# Fitting a nanobody to an arginine-rich helical surface

Arginine is an awkward thing to bind. Its charged tip is comfortable in water, and a binder that covers it has to offer good polar partners in exchange. The site here, on a DUF2218 domain-containing protein from Actinomycetaceae, was a mostly helical surface that mixed arginines with histidines and oily phenylalanine rings.

Target sequence: MESVATVTTSRAARYGKQLAAHMGRRISASWDGESGSLEFSDSCAVGLHASDEALTMSLKCPSDEIGHFESVIGRHLARFGAREALTVCWIRDDGSEGTTQGPFTPESKPAG

Starting nanobody: QVQLQESGGGLVQAGGSLRLSCAVSGITVSESDMYWYRQAPGKQRELVAIIYIDGFKLYADSAKGRFTISRDNTKNTVYLQMDNLKPEDTAVYYCNADVNTRDYWGQGTQVTVSS

Predicted structure:
Amino acid sequence: MESVATVTTSRAARYGKQLAAHMGRRISASWDGESGSLEFSDSCAVGLHASDEALTMSLKCPSDEIGHFESVIGRHLARFGAREALTVCWIRDDGSEGTTQGPFTPESKPAG
Amino acid sequence: QVQLQESGGGLVQAGGSLRLSCAVSGITVSESDMYWYRQAPGKQRELVAIIYIDGFKLYADSAKGRFTISRDNTKNTVYLQMDNLKPEDTAVYYCNADVNTRDYWGQGTQVTVSS
């Protein structure tokens, strides 16, 4: 199953890099300045592409896992973009409505 | 402030079992993605297991079928049950929390598996 989120932002490349760097501490991740990928498992990965106007995230997962990984990816992006009130809305290829993450309230600077 | 404290490491014979604990304060474990990592001498840190906020679990290939991540929300604690231990499992094991896109780490607990 595939699911796609297109997040309108002028900071797409910055967020794509940030996502890949953060997730790359845990899983295989790549970023070349414009496009990248996150590989959660042999059967679940997301492709990232930044334009001047949007970050596009194309998730391929088994149908019973796709909502979970929509949440993982979307929560992280929406938190990175909390100052822009980013909302991540997923659209699935089987015609079903995907999940939504964000917006989050920007945090005051916690210790650490 | 977020604090993580690992315990339960030690010396164990090959084929044995250990349960590691990660006591967490400053956050609720069920509201954060939680991780176990390990680092053997001279090697890079590697992921062992993940438990996500929704309870979904992922394991590294080296851990599948032998290790189990879990959490106890009433004790605010994450566990790593390690069965059928092998000498190559010898490492310092670290608990990690992903809290609002920030990483917090414990100090680690040593696991040593003798042949």

Each effect on binding described here, like each structure, came from a prediction model and not from a laboratory test. Numbering runs sequentially along each chain rather than following an antibody scheme. At each step, a script altered the working design, meaning the best one so far, and the variant was compared with it.

## CDR2 and the target's aromatic patch

Step 1 was F56N. The binder's F56, in the CDR2 loop, had rested against the target's E65, H68 and F69. The change rendered the binder less sticky in the prediction, and it was dropped. Asparagine hydrogen-bonded to H68 and still lay against it, but lost E65 and F69. The new bond probably could not replace the broad surface of a ring.

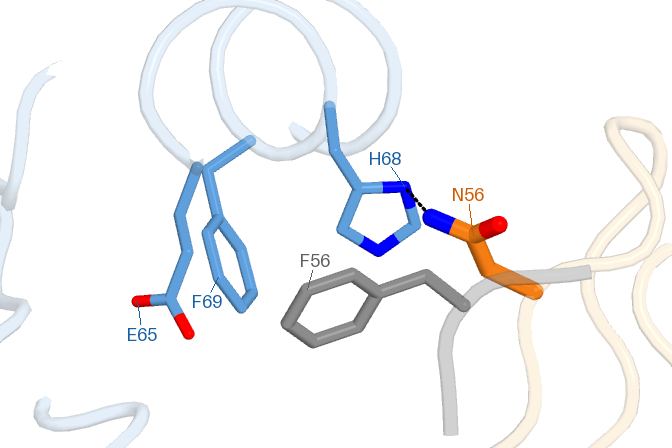
F56N beside the target's E65, H68 and F69, with the old side chain in gray, the new one in orange and target residues in blue. Throughout, dashed lines are the polar contacts of just the one model drawn; some don't hold up in repeat predictions, and the text doesn't count them.

Step 2 tried L58M nearby, where the binder's leucine had touched the target's F69. Predicted binding went up, and M58 entered the working design. Methionine kept F69 and also reached the target's F40, on a strand. Its longer, flexible chain likely suited the space between these rings better than a branched one.

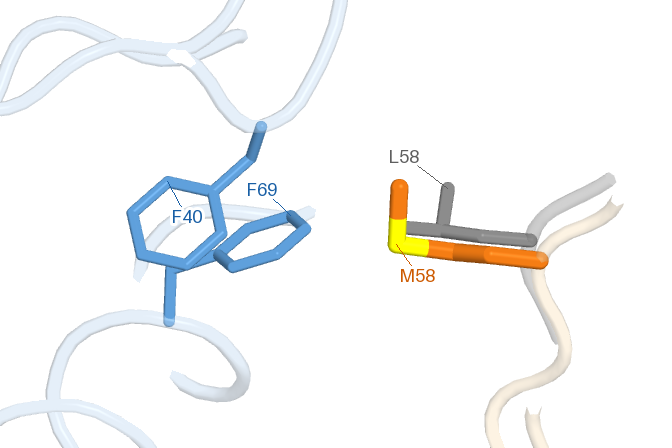
L58M with the target's F40 and F69.

## The arginines and the loops around them

Step 3 combined Y52M and D103Y. The binder's Y52 had lain against the target's H68 and V72, while its D103, in CDR3, had formed salt bridges with the target's R25 and R26. The variant was predicted to associate far less readily and was discarded. The model could not place it reliably on the target. Losing a ring or a charge could each have hurt, and the pairing left their shares unknown.

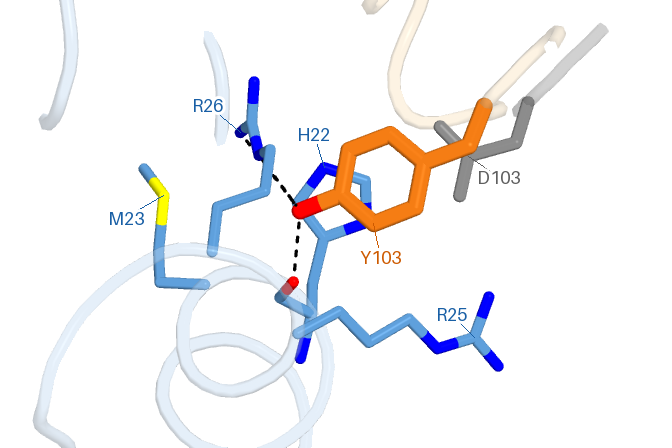
D103Y with the target's H22, M23, R25 and R26.

Step 4 paired Y35Q in CDR1 with N100Q in CDR3. The binder's Y35 had both touched and hydrogen-bonded to the target's R26, and its N100 had done the same with the target's R79. The binder was now predicted to bind more readily, so both changes were kept. Q35 preserved the tyrosine's contacts, while Q100 leaned on R79 without a hydrogen bond. R26 also traded a bond with the binder's N96 for one with its framework residue Y37. That rearrangement may have helped, but neither change could be credited alone.

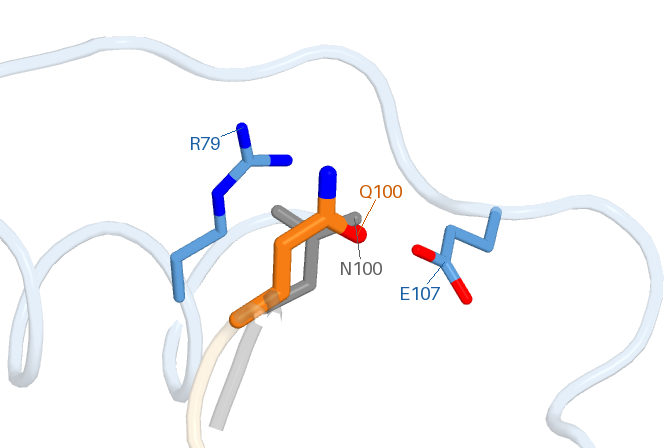
N100Q with the target's R79 and E107.

Step 5, Y52F, removed the hydroxyl from the binder ring that sat against the target's H68 and V72. This was a roughly neutral change for predicted binding, and the tyrosine stayed. Phenylalanine touched the same residues, suggesting that the hydroxyl contributed little.

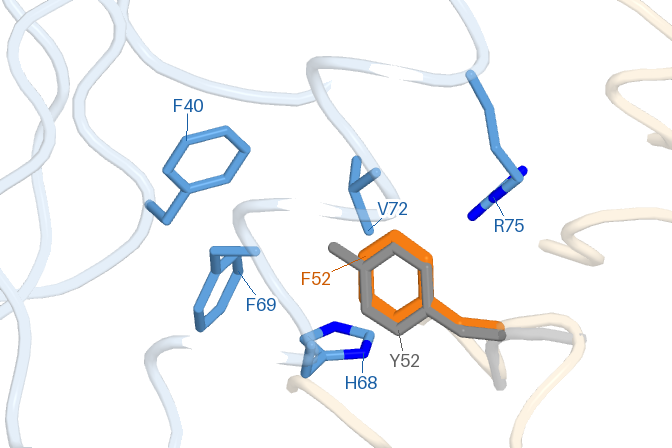
Y52F with the target's F40, H68, F69, V72 and R75.

Step 6 was D33L, at a binder aspartate in CDR1 that had formed a salt bridge with the target's R75. It left the modelled binder far less sticky and was set aside. No dependable bound arrangement emerged. Leucine is close to aspartate in size, so the likely problem was an oily group where the arginine had had a charged partner.

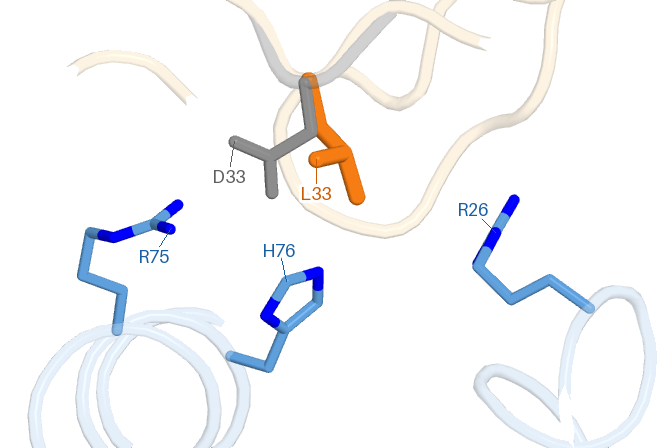
The D33L variant laid onto the earlier design's pose, with the target's R26, R75 and H76.

Step 7, D103E, lengthened the binder's acidic partner for the target's R25 and R26 by one carbon. Predicted binding fell sharply, and the aspartate stayed. Yet glutamate kept the salt bridges and added contact with the target's H22 and R25, although the binder's Y37 lost its bond to R26. The contacts did not explain so large a drop. Perhaps the extra length disturbed a closely fitted polar network.

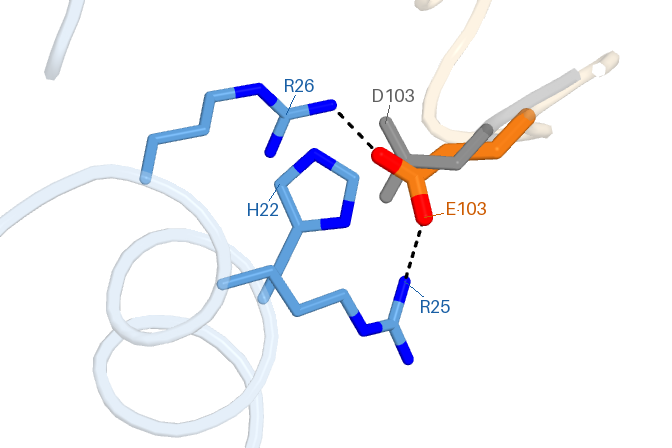
D103E with the target's H22, R25 and R26.

## Rings and polar contacts along the helices

Step 8 tried F56L at the binder ring spanning the target's E65, H68 and F69. This variant was expected to associate much less readily and was dropped. Leucine touched only H68. Being hydrophobic was apparently not enough without the reach and flat face of phenylalanine.

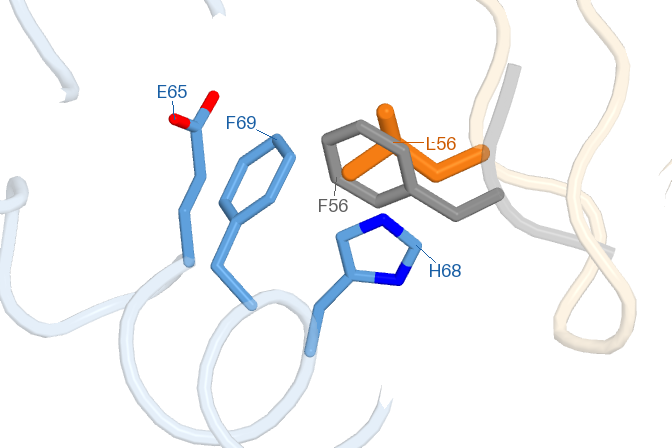
F56L with the target's E65, H68 and F69.

Step 9 was T101H in CDR3. The binder's threonine had nestled against the target's H76, R79 and F80, with its backbone hydrogen-bonded to the target's H22. The binder was now predicted to bind less readily, so T101 remained. Histidine touched all those residues and hydrogen-bonded to H76, while the backbone bond moved to the target's R25. Meanwhile the binder's D98 lost its salt bridge to R26 and its bond to H76. The bulkier side chain seemed to gain contacts at its neighbor's expense.

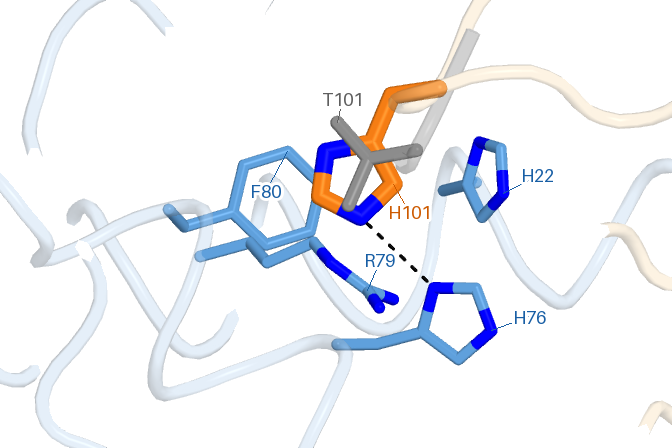
T101H with the target's H22, H76, R79 and F80.

Step 10 joined D98G with R102Y. The binder's D98 had hydrogen-bonded to the target's H22 and H76 and paired with its R26, whereas the binder's R102 had only grazed the target's P110. The pair was a major setback for predicted binding and was not kept. Y102 settled against the target's K109 and P110, but G98 hardly reached R26, and the binder's T101 slipped off H76 and R79. Losing the aspartate was a plausible cause, though this step did not isolate it.

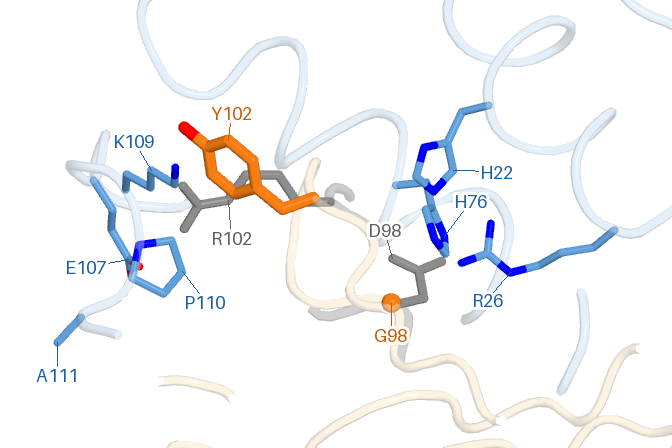
R102Y and D98G with the target's H22, R26, H76, E107, K109, P110 and A111.

Step 11, F56T, put a small polar residue in place of the binder ring that covered the target's E65, H68 and F69. It made the binder much less sticky in the model and was discarded. Threonine reached only H68, and the binder's I53 came away from the target's R75. Like asparagine and leucine, it appeared too small for the patch. Asparagine's hydrogen bond may have been why that loss was milder.

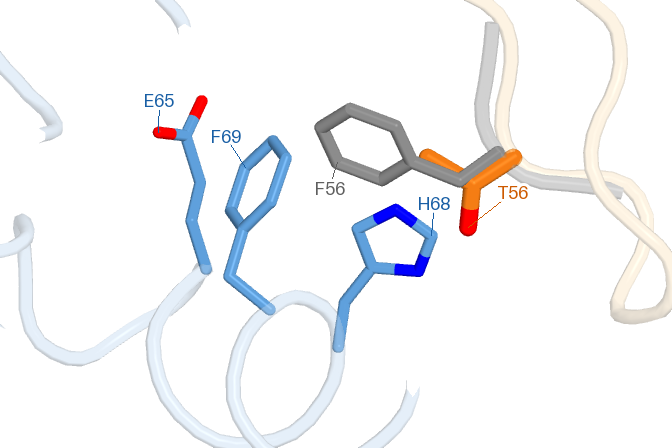
F56T with the target's E65, H68 and F69.

Step 12 was Y52I, at the binder's contact with the target's H68 and V72. Computed binding went down, and the tyrosine was retained. Isoleucine still touched both residues, so the contacts alone gave no explanation. Since phenylalanine had been tolerated, a flat ring probably fitted better than a branched chain.

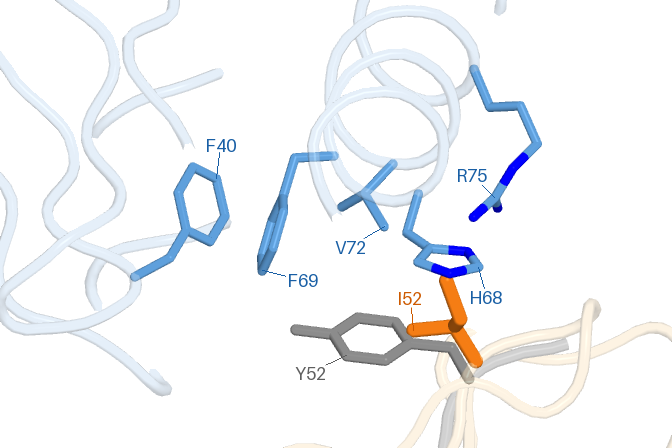
Y52I with the target's F40, H68, F69, V72 and R75.

## The surroundings of the target's R26 and R79

Step 13 combined Q100E and D103Q, moving a negative charge within CDR3. The binder's Q100 had leaned on the target's R79, and its D103 had paired with the target's R25 and R26. The variant was predicted to associate far less readily and was dropped. E100 formed salt bridges with the target's R75 and R79, but Q103 merely rested on R25. R26 picked up the binder's D33 while losing its bonds to Q35 and Y37. New salt bridges apparently could not offset that disruption, though the two changes were not separated.

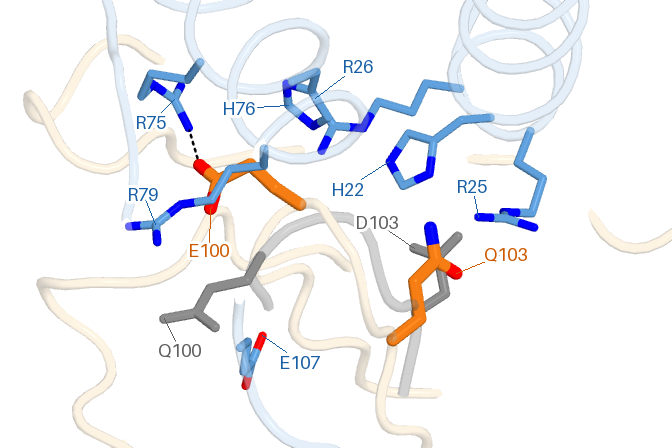
Q100E and D103Q with the target's H22, R25, R26, R75, H76, R79 and E107.

Step 14 tried I50Y in CDR2, where the binder's isoleucine had just brushed the target's R26. The modelled binder now bound much less readily, and I50 stayed. Tyrosine pressed against the target's R26 and I27, but the binder's framework lost hold: Y37 no longer bonded to the backbone of R25, and L47 left R26. The ring likely crowded this corner.

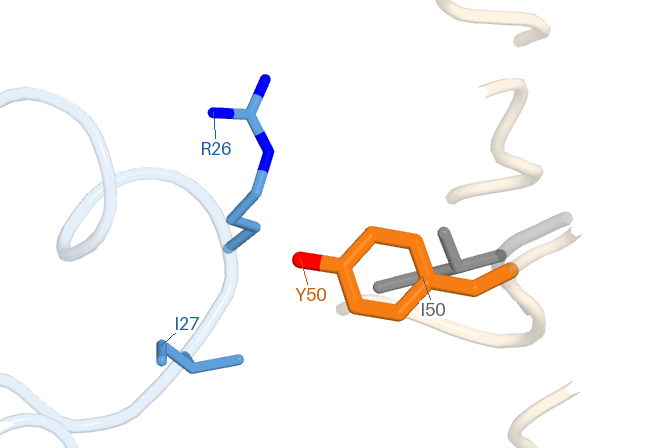
I50Y with the target's R26 and I27.

Step 15 was D98Y, at the binder aspartate linking the target's H22, R26 and H76. It was a large setback for predicted binding and was not adopted. Tyrosine lay against both histidines, but the hydrogen bonds and salt bridge were gone, and the binder's T101 lost H76. Together with the earlier glycine variant, this suggested that the pocket needed a compact, charged hydrogen-bond acceptor.

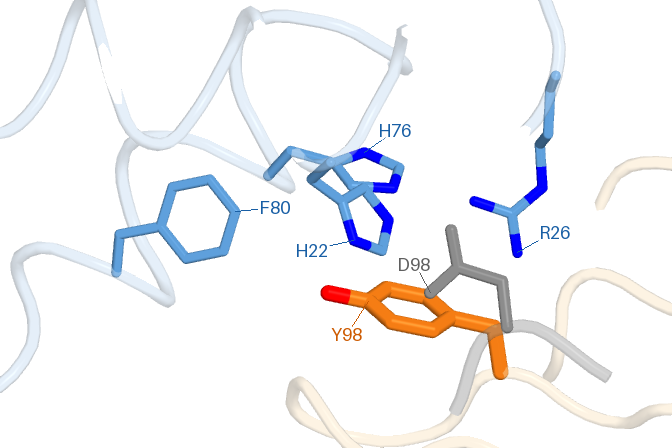
D98Y with the target's H22, R26, H76 and F80.

Step 16 paired Q35Y, restoring the original residue, with Q100D. The binder's Q35 had touched and hydrogen-bonded to the target's R26, and its Q100 had lain against the target's R79. The pair rendered the binder far less sticky in the prediction, so both glutamines stayed. Y35 made the same contacts, and D100 formed a salt bridge with R79. R26 switched back from the binder's Y37 to its N96. That reversal may have mattered, as may the cost of taking an aspartate out of water, but the contacts did not settle it.

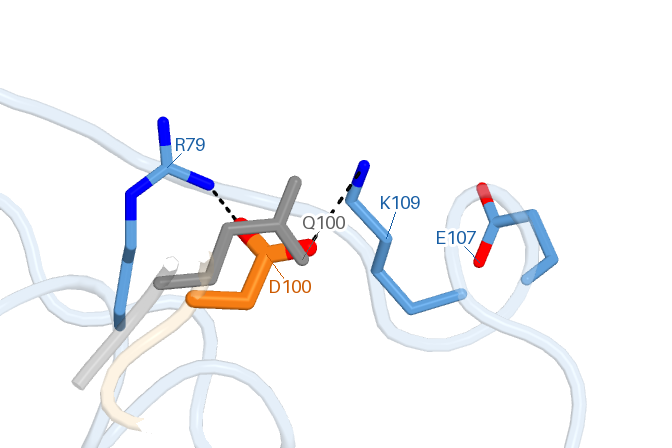
Q100D with the target's R79, E107 and K109.

## The interface margin and the CDR2 rings

Step 17 was V99Y, at a binder position in CDR3 with no lasting contact with the target. Predicted binding rose, and Y99 joined the working design. The tyrosine made no lasting contact either, so the interface did not explain the gain. It may have steadied the loop between the binder's D98 and T101.

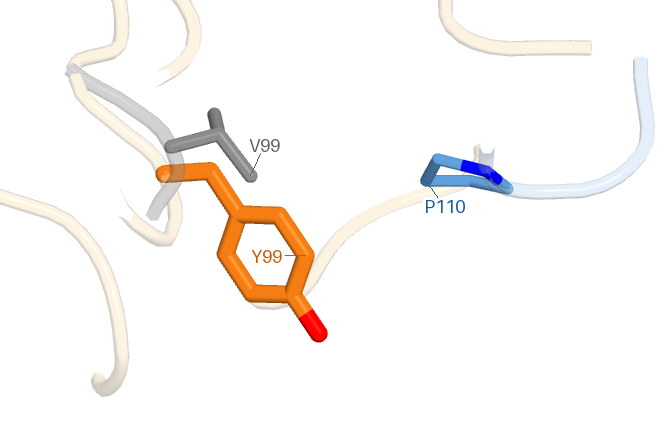
V99Y with the target's P110.

Step 18 combined Y52L and F56I. The binder's Y52 had touched the target's H68 and V72, and its F56 the target's E65, H68 and F69. The variant was expected to associate far less readily and was discarded. The model found no convincing way to seat it. The blame could not be divided, but the result fitted the earlier losses when either ring was removed alone.

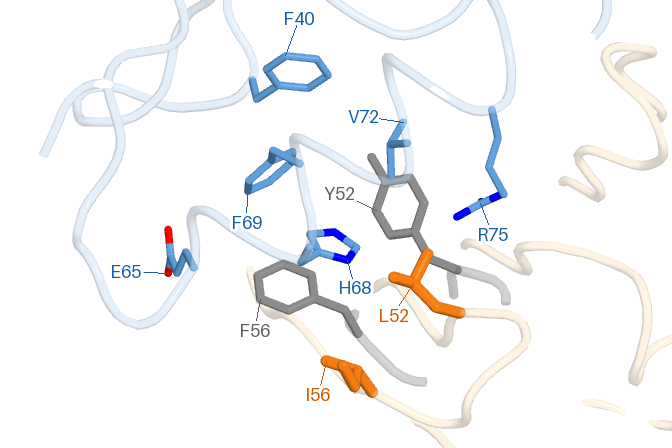
Y52L and F56I with the target's F40, E65, H68, F69, V72 and R75.

## What this target wants

The best design was the one from step 17, carrying Y35Q, L58M, V99Y and N100Q. Its interface was modelled with confidence, and its predicted binding was far better than that of the starting nanobody.

Final nanobody: QVQLQESGGGLVQAGGSLRLSCAVSGITVSESDMQWYRQAPGKQRELVAIIYIDGFKMYADSAKGRFTISRDNTKNTVYLQMDNLKPEDTAVYYCNADYQTRDYWGQGTQVTVSS

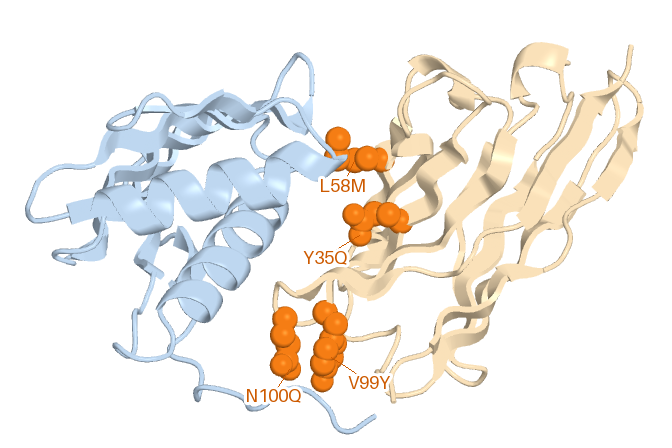
The whole final complex, with the target in pale blue, the binder in pale orange and the side chains that differ from the start as orange spheres.

The predictions favored short acidic side chains at particular binder positions: D33 facing the target's R75, D98 among its H22, R26 and H76, and D103 against its R25 and R26. Even glutamate was a poor substitute at 103. Glutamines at binder positions 35 and 100 were favored as a pair, while the binder's Y37 and L47 helped enclose R26.

On the target's patch of F40, H68, F69 and V72, the predictions favored tyrosine or phenylalanine at binder position 52, phenylalanine at 56 and methionine at 58. Tyrosine was also preferred at binder position 99, for no visible reason at the interface.

The changes to avoid, by these predictions, were removing either CDR2 ring, disturbing the three aspartates, or adding bulk at binder positions 50 and 101. Neither variant with an acid at binder position 100 did well, though each carried a second change. Extra contacts were a poor guide when they came at the cost of the polar network around the target's R26.